Interviewer: The target is a YbjN domain-containing protein from Miltoncostaea, with this sequence: MDDAAPARISAHLEEIGADTERRGDREWVVQVPCTKRGAIGVLLQARERTLLLRAFVVRGPDRAHADVYARLLHKNLAIRDWRFGIDGHGDIYAVADTPLDGLDGDRIDGLLGALSTLVDETFESIVRMGFDVPEGIEFRPPPRMDEAAGRT

The starting minibinder is: MSDFLAELDSEERAFFRENRKELLELAKALAEALKTGDEEAMGGMSPEEVDELINFLIYSYLIIP

This is the structural model for those sequences.
């Protein structure tokens, strides 16, 4: 176990100005802005040799499960680092990992930015396919989300 | 930038979980009222306030696990 890794990761997060909450010795939550979904909390976990990143994207769909999940699987073939997955309830997550060896702030920042792009590229189509939302809705987070510290 | 859902406490998130279907139906009814200009169905809210409530309800429905 690399006992110095948590301190280095915390320093990298501070250096890149990430909106971070430390949750434990080896765990952080970083808030990442997404235009369509709204801000997404990314759980970072420092394992023995790997930094794991996991983000809850959206609930499992109410309908069209096979089509929604097939779209996610198709997207997985076209993207780097990140992959969509589902938990036991069918809720949709994005997961990535990167080696701790040689890890720097630029790599972490790139992963967070890639997640934001990925979520904004997929959120609306997943929701329109799998949920019975009003047809004319614009996918913009509610106005009260934009400036206040949205952490608990 | 803040996340409106991160401002919800655990009781508020549980309320949305427990009432998802009803809250989605409310959002759909408000969206119809806004589209048709039904002022009574908007409950004294301005169109802007109705739009904000619709977005709040829909996002709560989608991204509260």
């Amino acid at each position: 176990m690399d006992d110095a890794a948590p301190a280095r990761i915390s320093a990298h997060l501070e250096e890149i100005g990430a909106d971070t909450e430390r949750r434990g010795d080896r765990e952080w939550v970083v808030q990442v802005p997404c235009t369509k979904r709204g801000a997404i909390g990314v759980l970072l976990q420092a394992r023995e040799r790997t930094l794991l990143l996991r983000a809850f994207v959206v609930r499992g769909p109410d309908r069209a499960h096979a089509d929604v999940y097939a779209r996610l699987l198709h997207k997985n073939l076209a993207i780097r680092d990140w992959r969509f997955g589902i938990d036991g309830h069918g809720d949709i997550y994005a997961v990535a990992d990167t080696p701790l060896d040689g890890l720097d702030g630029d790599r972490i920042d790139g992963l967070l930015g890639a997640l934001s792009t990925l979520v904004d590229e997929t959120f609306e189509s997943i929701v329109r396919m799998g949920f019975d939302v009003p047809e004319g809705i614009e996918f913009r987070p509610p106005p009260r989300m934009d400036e206040a510290a949205g952490r608990t | 930038m803040s996340d409106f859902l991160a401002e919800l406490d655990s009781e508020e998130r549980a309320f949305f979980r427990e009432n998802r279907k009803e809250l989605l139906e409310l959002a759909k009814a408000l969206a119809e009222a806004l589209k048709t200009g039904d002022e009574e169905a908007m409950g004294g809210m301005s169109p802007e306030e109705v739009d904000e409530l619709i977005n709040f309800l829909i996002y709560s429905y989608l991204i509260i696990p």

Designer: Every structure and effect discussed here comes from computational prediction, and none from binding measurements.

Interviewer: What happens with M1S and I63L in the binder?

Designer: Predicted affinity is far higher than at the start. In the binder's second helix, L63 keeps the contact with target R37 and trades target F123 for V58. S1 only grazes the target, but nearby binder D3 gains a salt bridge to target R37, a backbone hydrogen bond to Q31 and packing against I40. That anchoring may explain the gain, though neither mutation can be credited alone. Both carry forward in the best design so far.

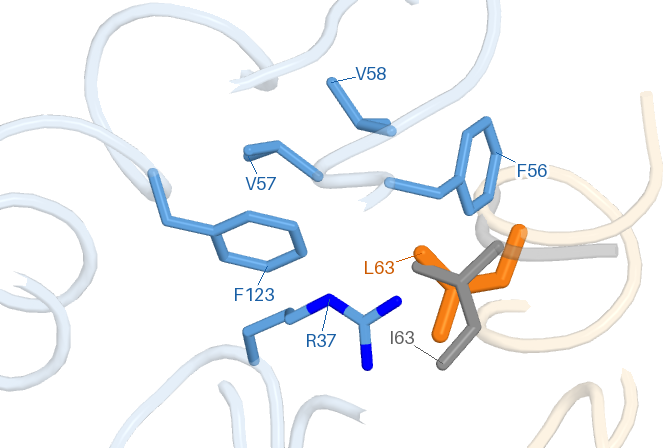
I63L near target R37, V58 and F123, with the old side chain gray, the new one orange and target residues blue. In every panel, a dashed line is a polar contact in that particular model; the text goes by what most predictions agree on, which may be fewer bonds.

Interviewer: How about E7S with R20V?

Designer: This mutant is a far poorer predicted binder. Binder E7, in the opening loop, loses its salt bridge to target R144. In the first helix, valine removes a like-charge pairing with target R59, but also most of the packing there. The pose shifts, and binder D3 loses its bonds to target Q31 and R37.

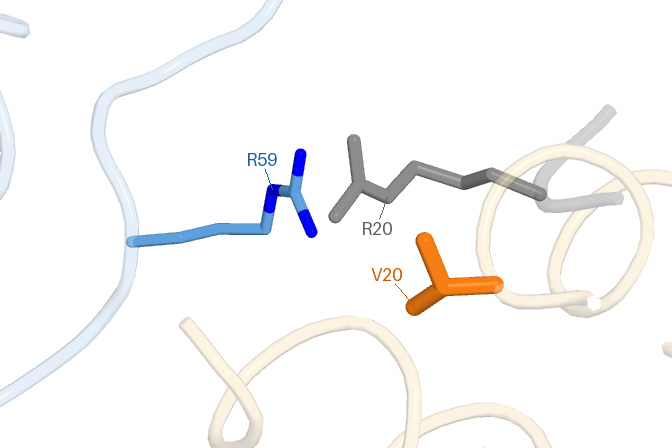
R20V beside target R59.

Interviewer: And F4L with L63I?

Designer: Predicted affinity falls. Binder residue 4 moves from target P142 to M145, while the restored isoleucine swaps target V58 for F123 again. Binder D3 loses its new bonds, which suggests, without isolating the cause, that leucine at 63 helps seat the opening loop.

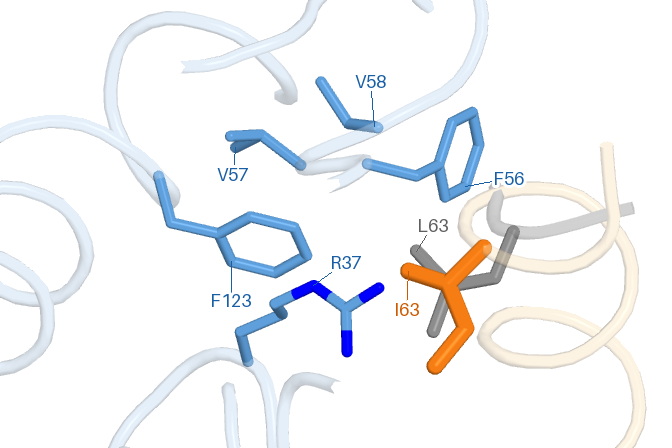
L63I among target R37, V58 and F123.

Interviewer: What do F4M and I58T do?

Designer: They make a poorer predicted binder. Flexible methionine finds no lasting contact where the binder's ring rested on target P142. Binder T58 still meets target V133 and P134 and adds I137, but its hydroxyl may suit that nonpolar patch less well.

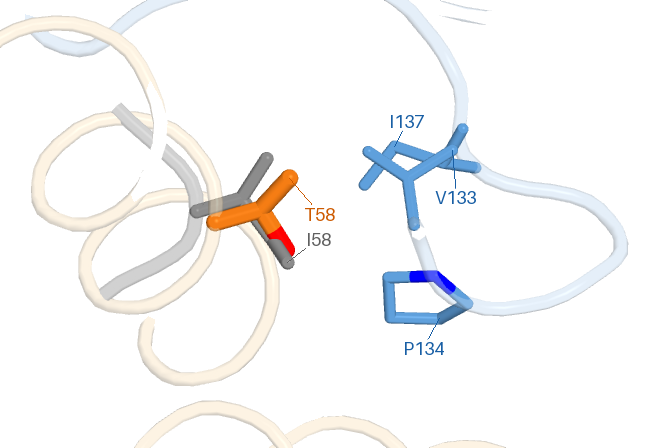
I58T beside target V133, P134 and I137.

Interviewer: What about S2T, E52D and Y59S?

Designer: Predicted affinity is lower. Binder Y59 made hydrogen bonds to the backbone of target K36 and R140 and lay against R37 and R140 through P142, whereas serine just brushes P142. Binder T2 and D52 contribute little contact, and the pose moves. The three effects cannot be separated here.

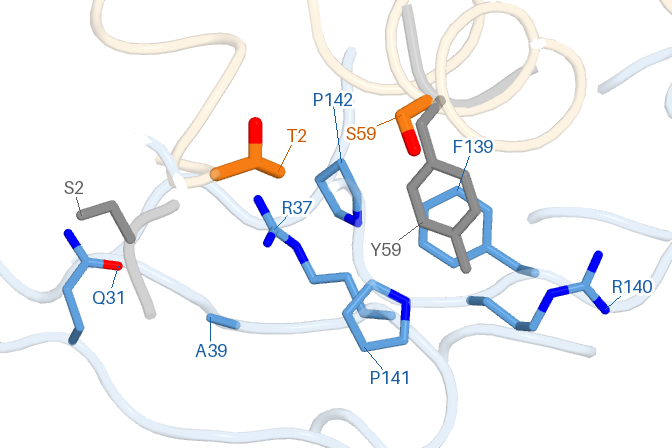
Y59S and S2T, with target Q31, R37, A39 and F139 through P142.

Interviewer: How does R20M with Y61K fare?

Designer: It is a much poorer predicted binder. Binder Y61 lay against target R59, D62, F131 and V133, with hydrogen bonds to D62 and the D132 backbone. Lysine forms a salt bridge with target D62, but keeps only F131 from that packing, so charge probably cannot replace the broad ring. Binder M20 hardly reaches target R59, and the pose changes.

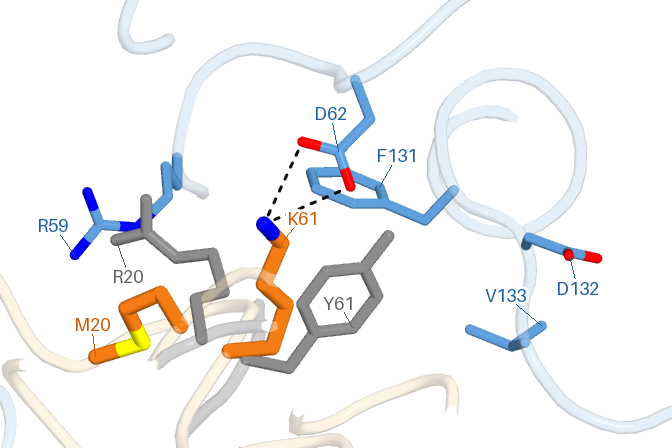
Y61K and R20M near target R59, D62, F131, D132 and V133.

Interviewer: And Y61V with L62Q?

Designer: Predicted affinity drops sharply. Both binder positions keep their backbone hydrogen bonds to target R59, but valine loses the tyrosine's other contacts. Glutamine loses target F123 and puts a polar amide against V127 and F131. Those backbone bonds appear insufficient without suitable side chains.

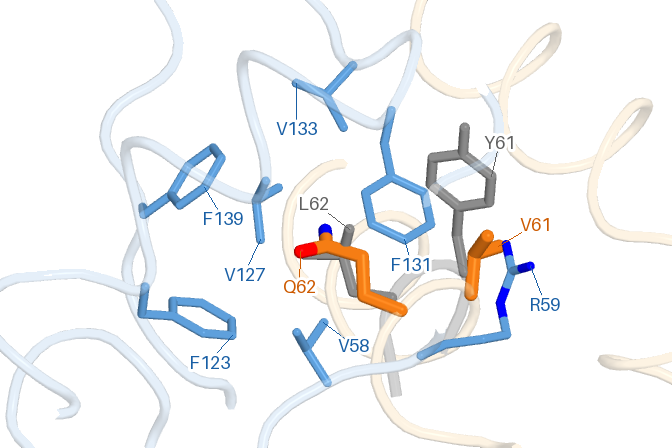
L62Q and Y61V near target R59, F123, V127 and F131.

Interviewer: What comes of S2F and P65N, near the binder's two ends?

Designer: The result is a poorer predicted binder. Binder N65 stays against target F56 and adds a hydrogen bond to D91. However, binder F2 merely skims target A39, and its neighbor D3 loses contacts with target Q31, I40 and G41. The bulky ring may unsettle that loop.

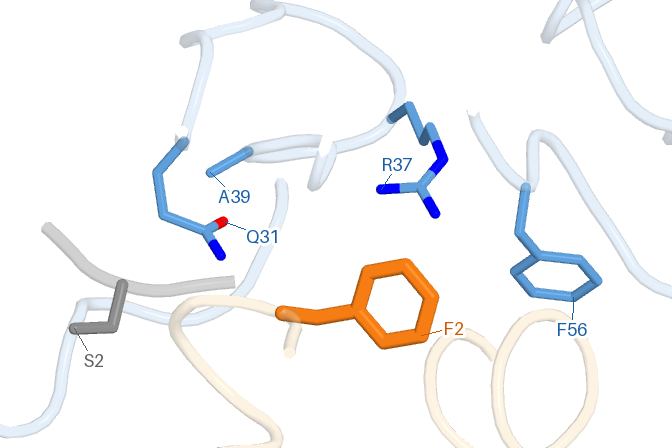
S2F near target Q31, R37 and A39, with the old binder laid onto the new pose.

Interviewer: How about L24A, E52Y and L62K?

Designer: Predicted affinity is much lower. Alanine gives up the first helix's contact with target D132 at position 24, while binder Y52 gains target P142 and P143. Binder K62 loses target F123 and brings a charge beside nonpolar V127 and F131, a plausible cost.

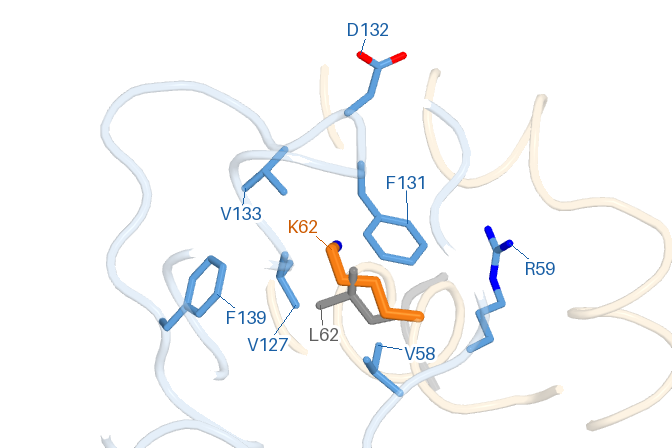
L62K among target R59, V127 and F131.

Interviewer: What about L8F with E52D?

Designer: This is a better predicted binder, and it becomes the best design so far. Binder E52 only grazed target A148, but the shorter aspartate forms a salt bridge with R140. Neither residue at binder position 8 makes a stable contact. The bridge is a likely contributor, though it did not form when E52D came with S2T and Y59S.

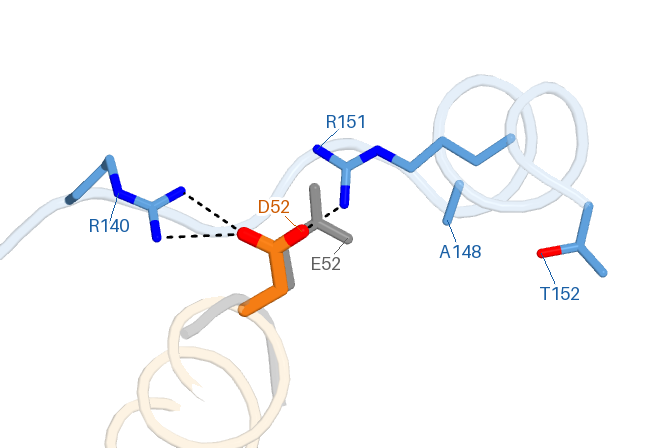
E52D near target R140, A148 and R151.

Interviewer: From there, what do D3H and N55D do?

Designer: They lower predicted affinity greatly. Histidine rests against target Q31 but loses the aspartate's R37 salt bridge, I40 packing and hydrogen bonds to Q31 and G41. Binder D55 gains a bridge to target R140 as binder D51 loses one, so the added acid may simply displace a neighbor.

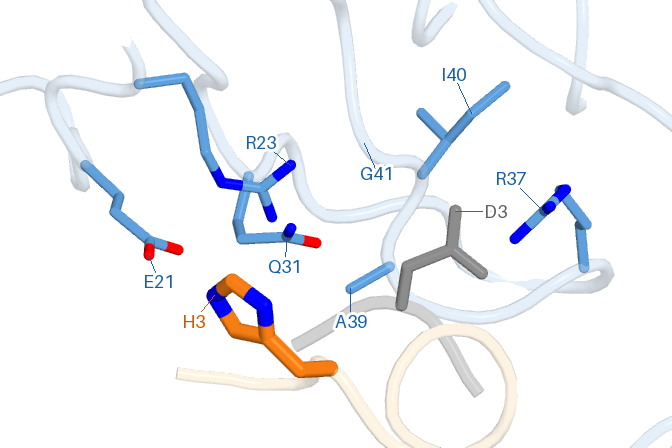
D3H near target Q31, R37, I40 and G41.

Interviewer: And the binder mutations F56I and I64Q?

Designer: The mutant is a far poorer predicted binder. Binder I56 actually makes fuller contact with target P142, and position 64 remains at the fringe of target R59. The pose shifts and the opening loop loses contacts with target Q31 and R144, but the local changes don't explain why.

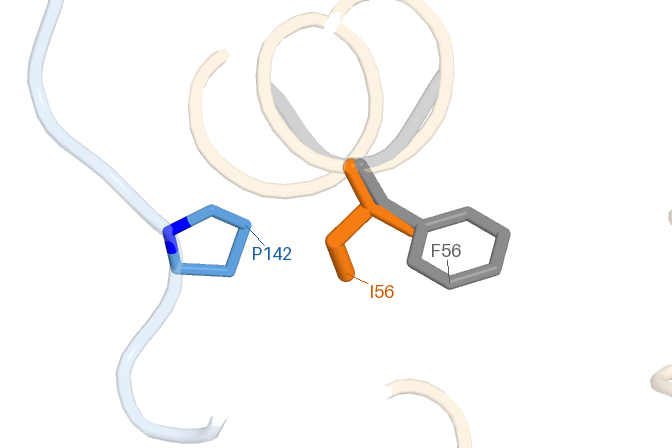
Binder F56I beside target P142.

Interviewer: How do K28Y and L62Y compare?

Designer: Predicted affinity goes down despite new contacts. Binder Y28 trades a salt bridge with target D132 for P134 packing and a hydrogen bond to the V133 backbone. Binder Y62 adds target F139 and a bond to the D132 backbone. Meanwhile binder L24, A31 and I58 lose contacts along target D132 through P134, so the larger rings may crowd that loop.

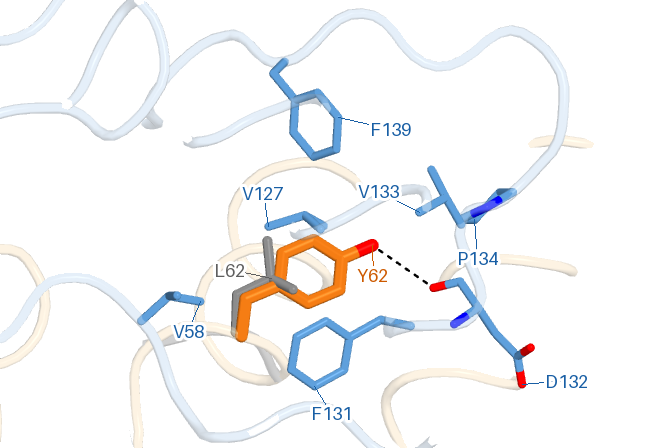
L62Y among target V127, F131, D132 and F139.

Interviewer: What about L62E with P65D?

Designer: It is a much poorer predicted binder. Glutamate forms a salt bridge with target R59, but leaves V127 and F131 and sits near the like charge of target D62. Binder D65 loses most of the proline's contact with target F56. The bridge probably cannot repay the lost nonpolar packing.

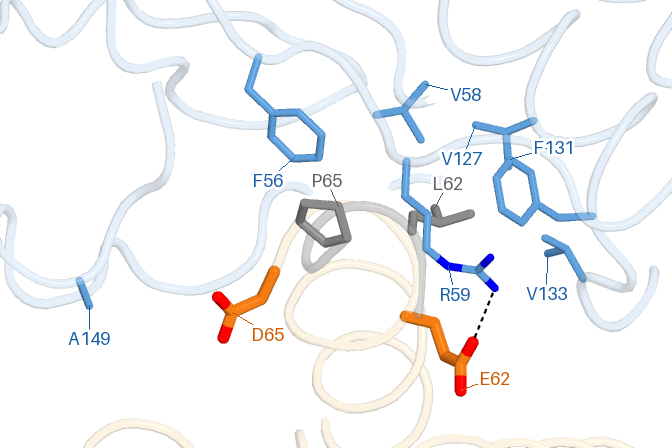
L62E and P65D near target F56, R59, V127 and F131.

Interviewer: What happens with E7Q, N55V and Y59S?

Designer: Predicted affinity rises, and all three join the best design so far. Binder Q7 lies against target R144 and hydrogen-bonds to the M145 backbone, while V55 adds target P142 to its R140 contact. Binder S59 keeps only target P142 from the tyrosine's many contacts, but binder F8 and F56 now reach target M145 and P143, respectively. Y59S also appeared in a poorer mutant, so its value may depend on its surroundings.

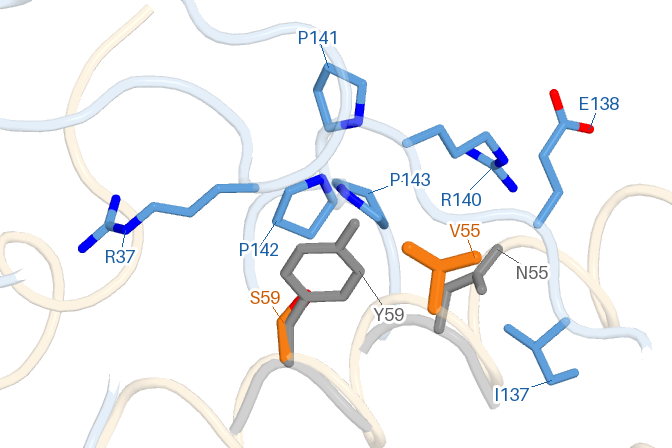
Y59S and N55V near target R37 and R140 through P143.

Interviewer: And E48S, D52K and L63K?

Designer: Predicted affinity is far lower. Binder position 48 has no lasting contact either way. Reversing the charge at 52 removes salt bridges to target R140 and R151, and binder K63 leaves target R37, V58 and F123 for R59. The pose shifts, perhaps because both lysines are unwelcome near arginines.

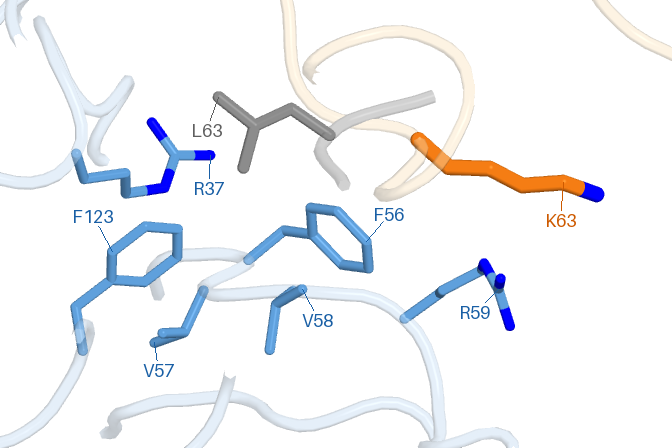
L63K near target R37, V58, R59 and F123.

Interviewer: Which design is best overall?

Designer: The one combining M1S, E7Q, L8F, E52D, N55V, Y59S and I63L. It is a far better predicted binder than the start, with a confidently modelled interface.

Its sequence is: SSDFLAQFDSEERAFFRENRKELLELAKALAEALKTGDEEAMGGMSPEEVDDLIVFLISSYLLIP

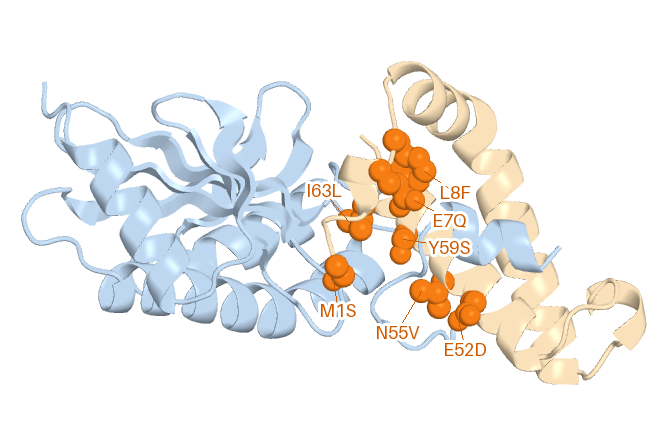
The final complex, with the target pale blue, the binder pale orange and side chains that differ from the start as orange spheres.

Interviewer: What does this target want from a binder?

Designer: The predictions favor a broad aromatic with a hydroxyl at binder position 61 and leucines at 62 and 63, covering the region around target V58, F123, V127 and F131. They favor aspartate at binder position 3, bonded to target Q31, R37 and G41, since most poorer mutants lose part of that anchor. Acids at binder 51 and 52 suit target R140, with 52 also reaching R151, and binder K28 pairs with target D132.

Nonpolar binder F4, F8, V55 and F56 line the target's R140 to M145 stretch, alongside the polar Q7 and small S59, while binder I58 covers target V133 and P134.

The predictions argue against charged, polar or bulkier residues at binder 62, losing the ring at 61 or the acid at 3, and lysines at 52 and 63. Because the mutations came in groups, each preference is an inference, and an added salt bridge often fails to help when existing contacts are lost.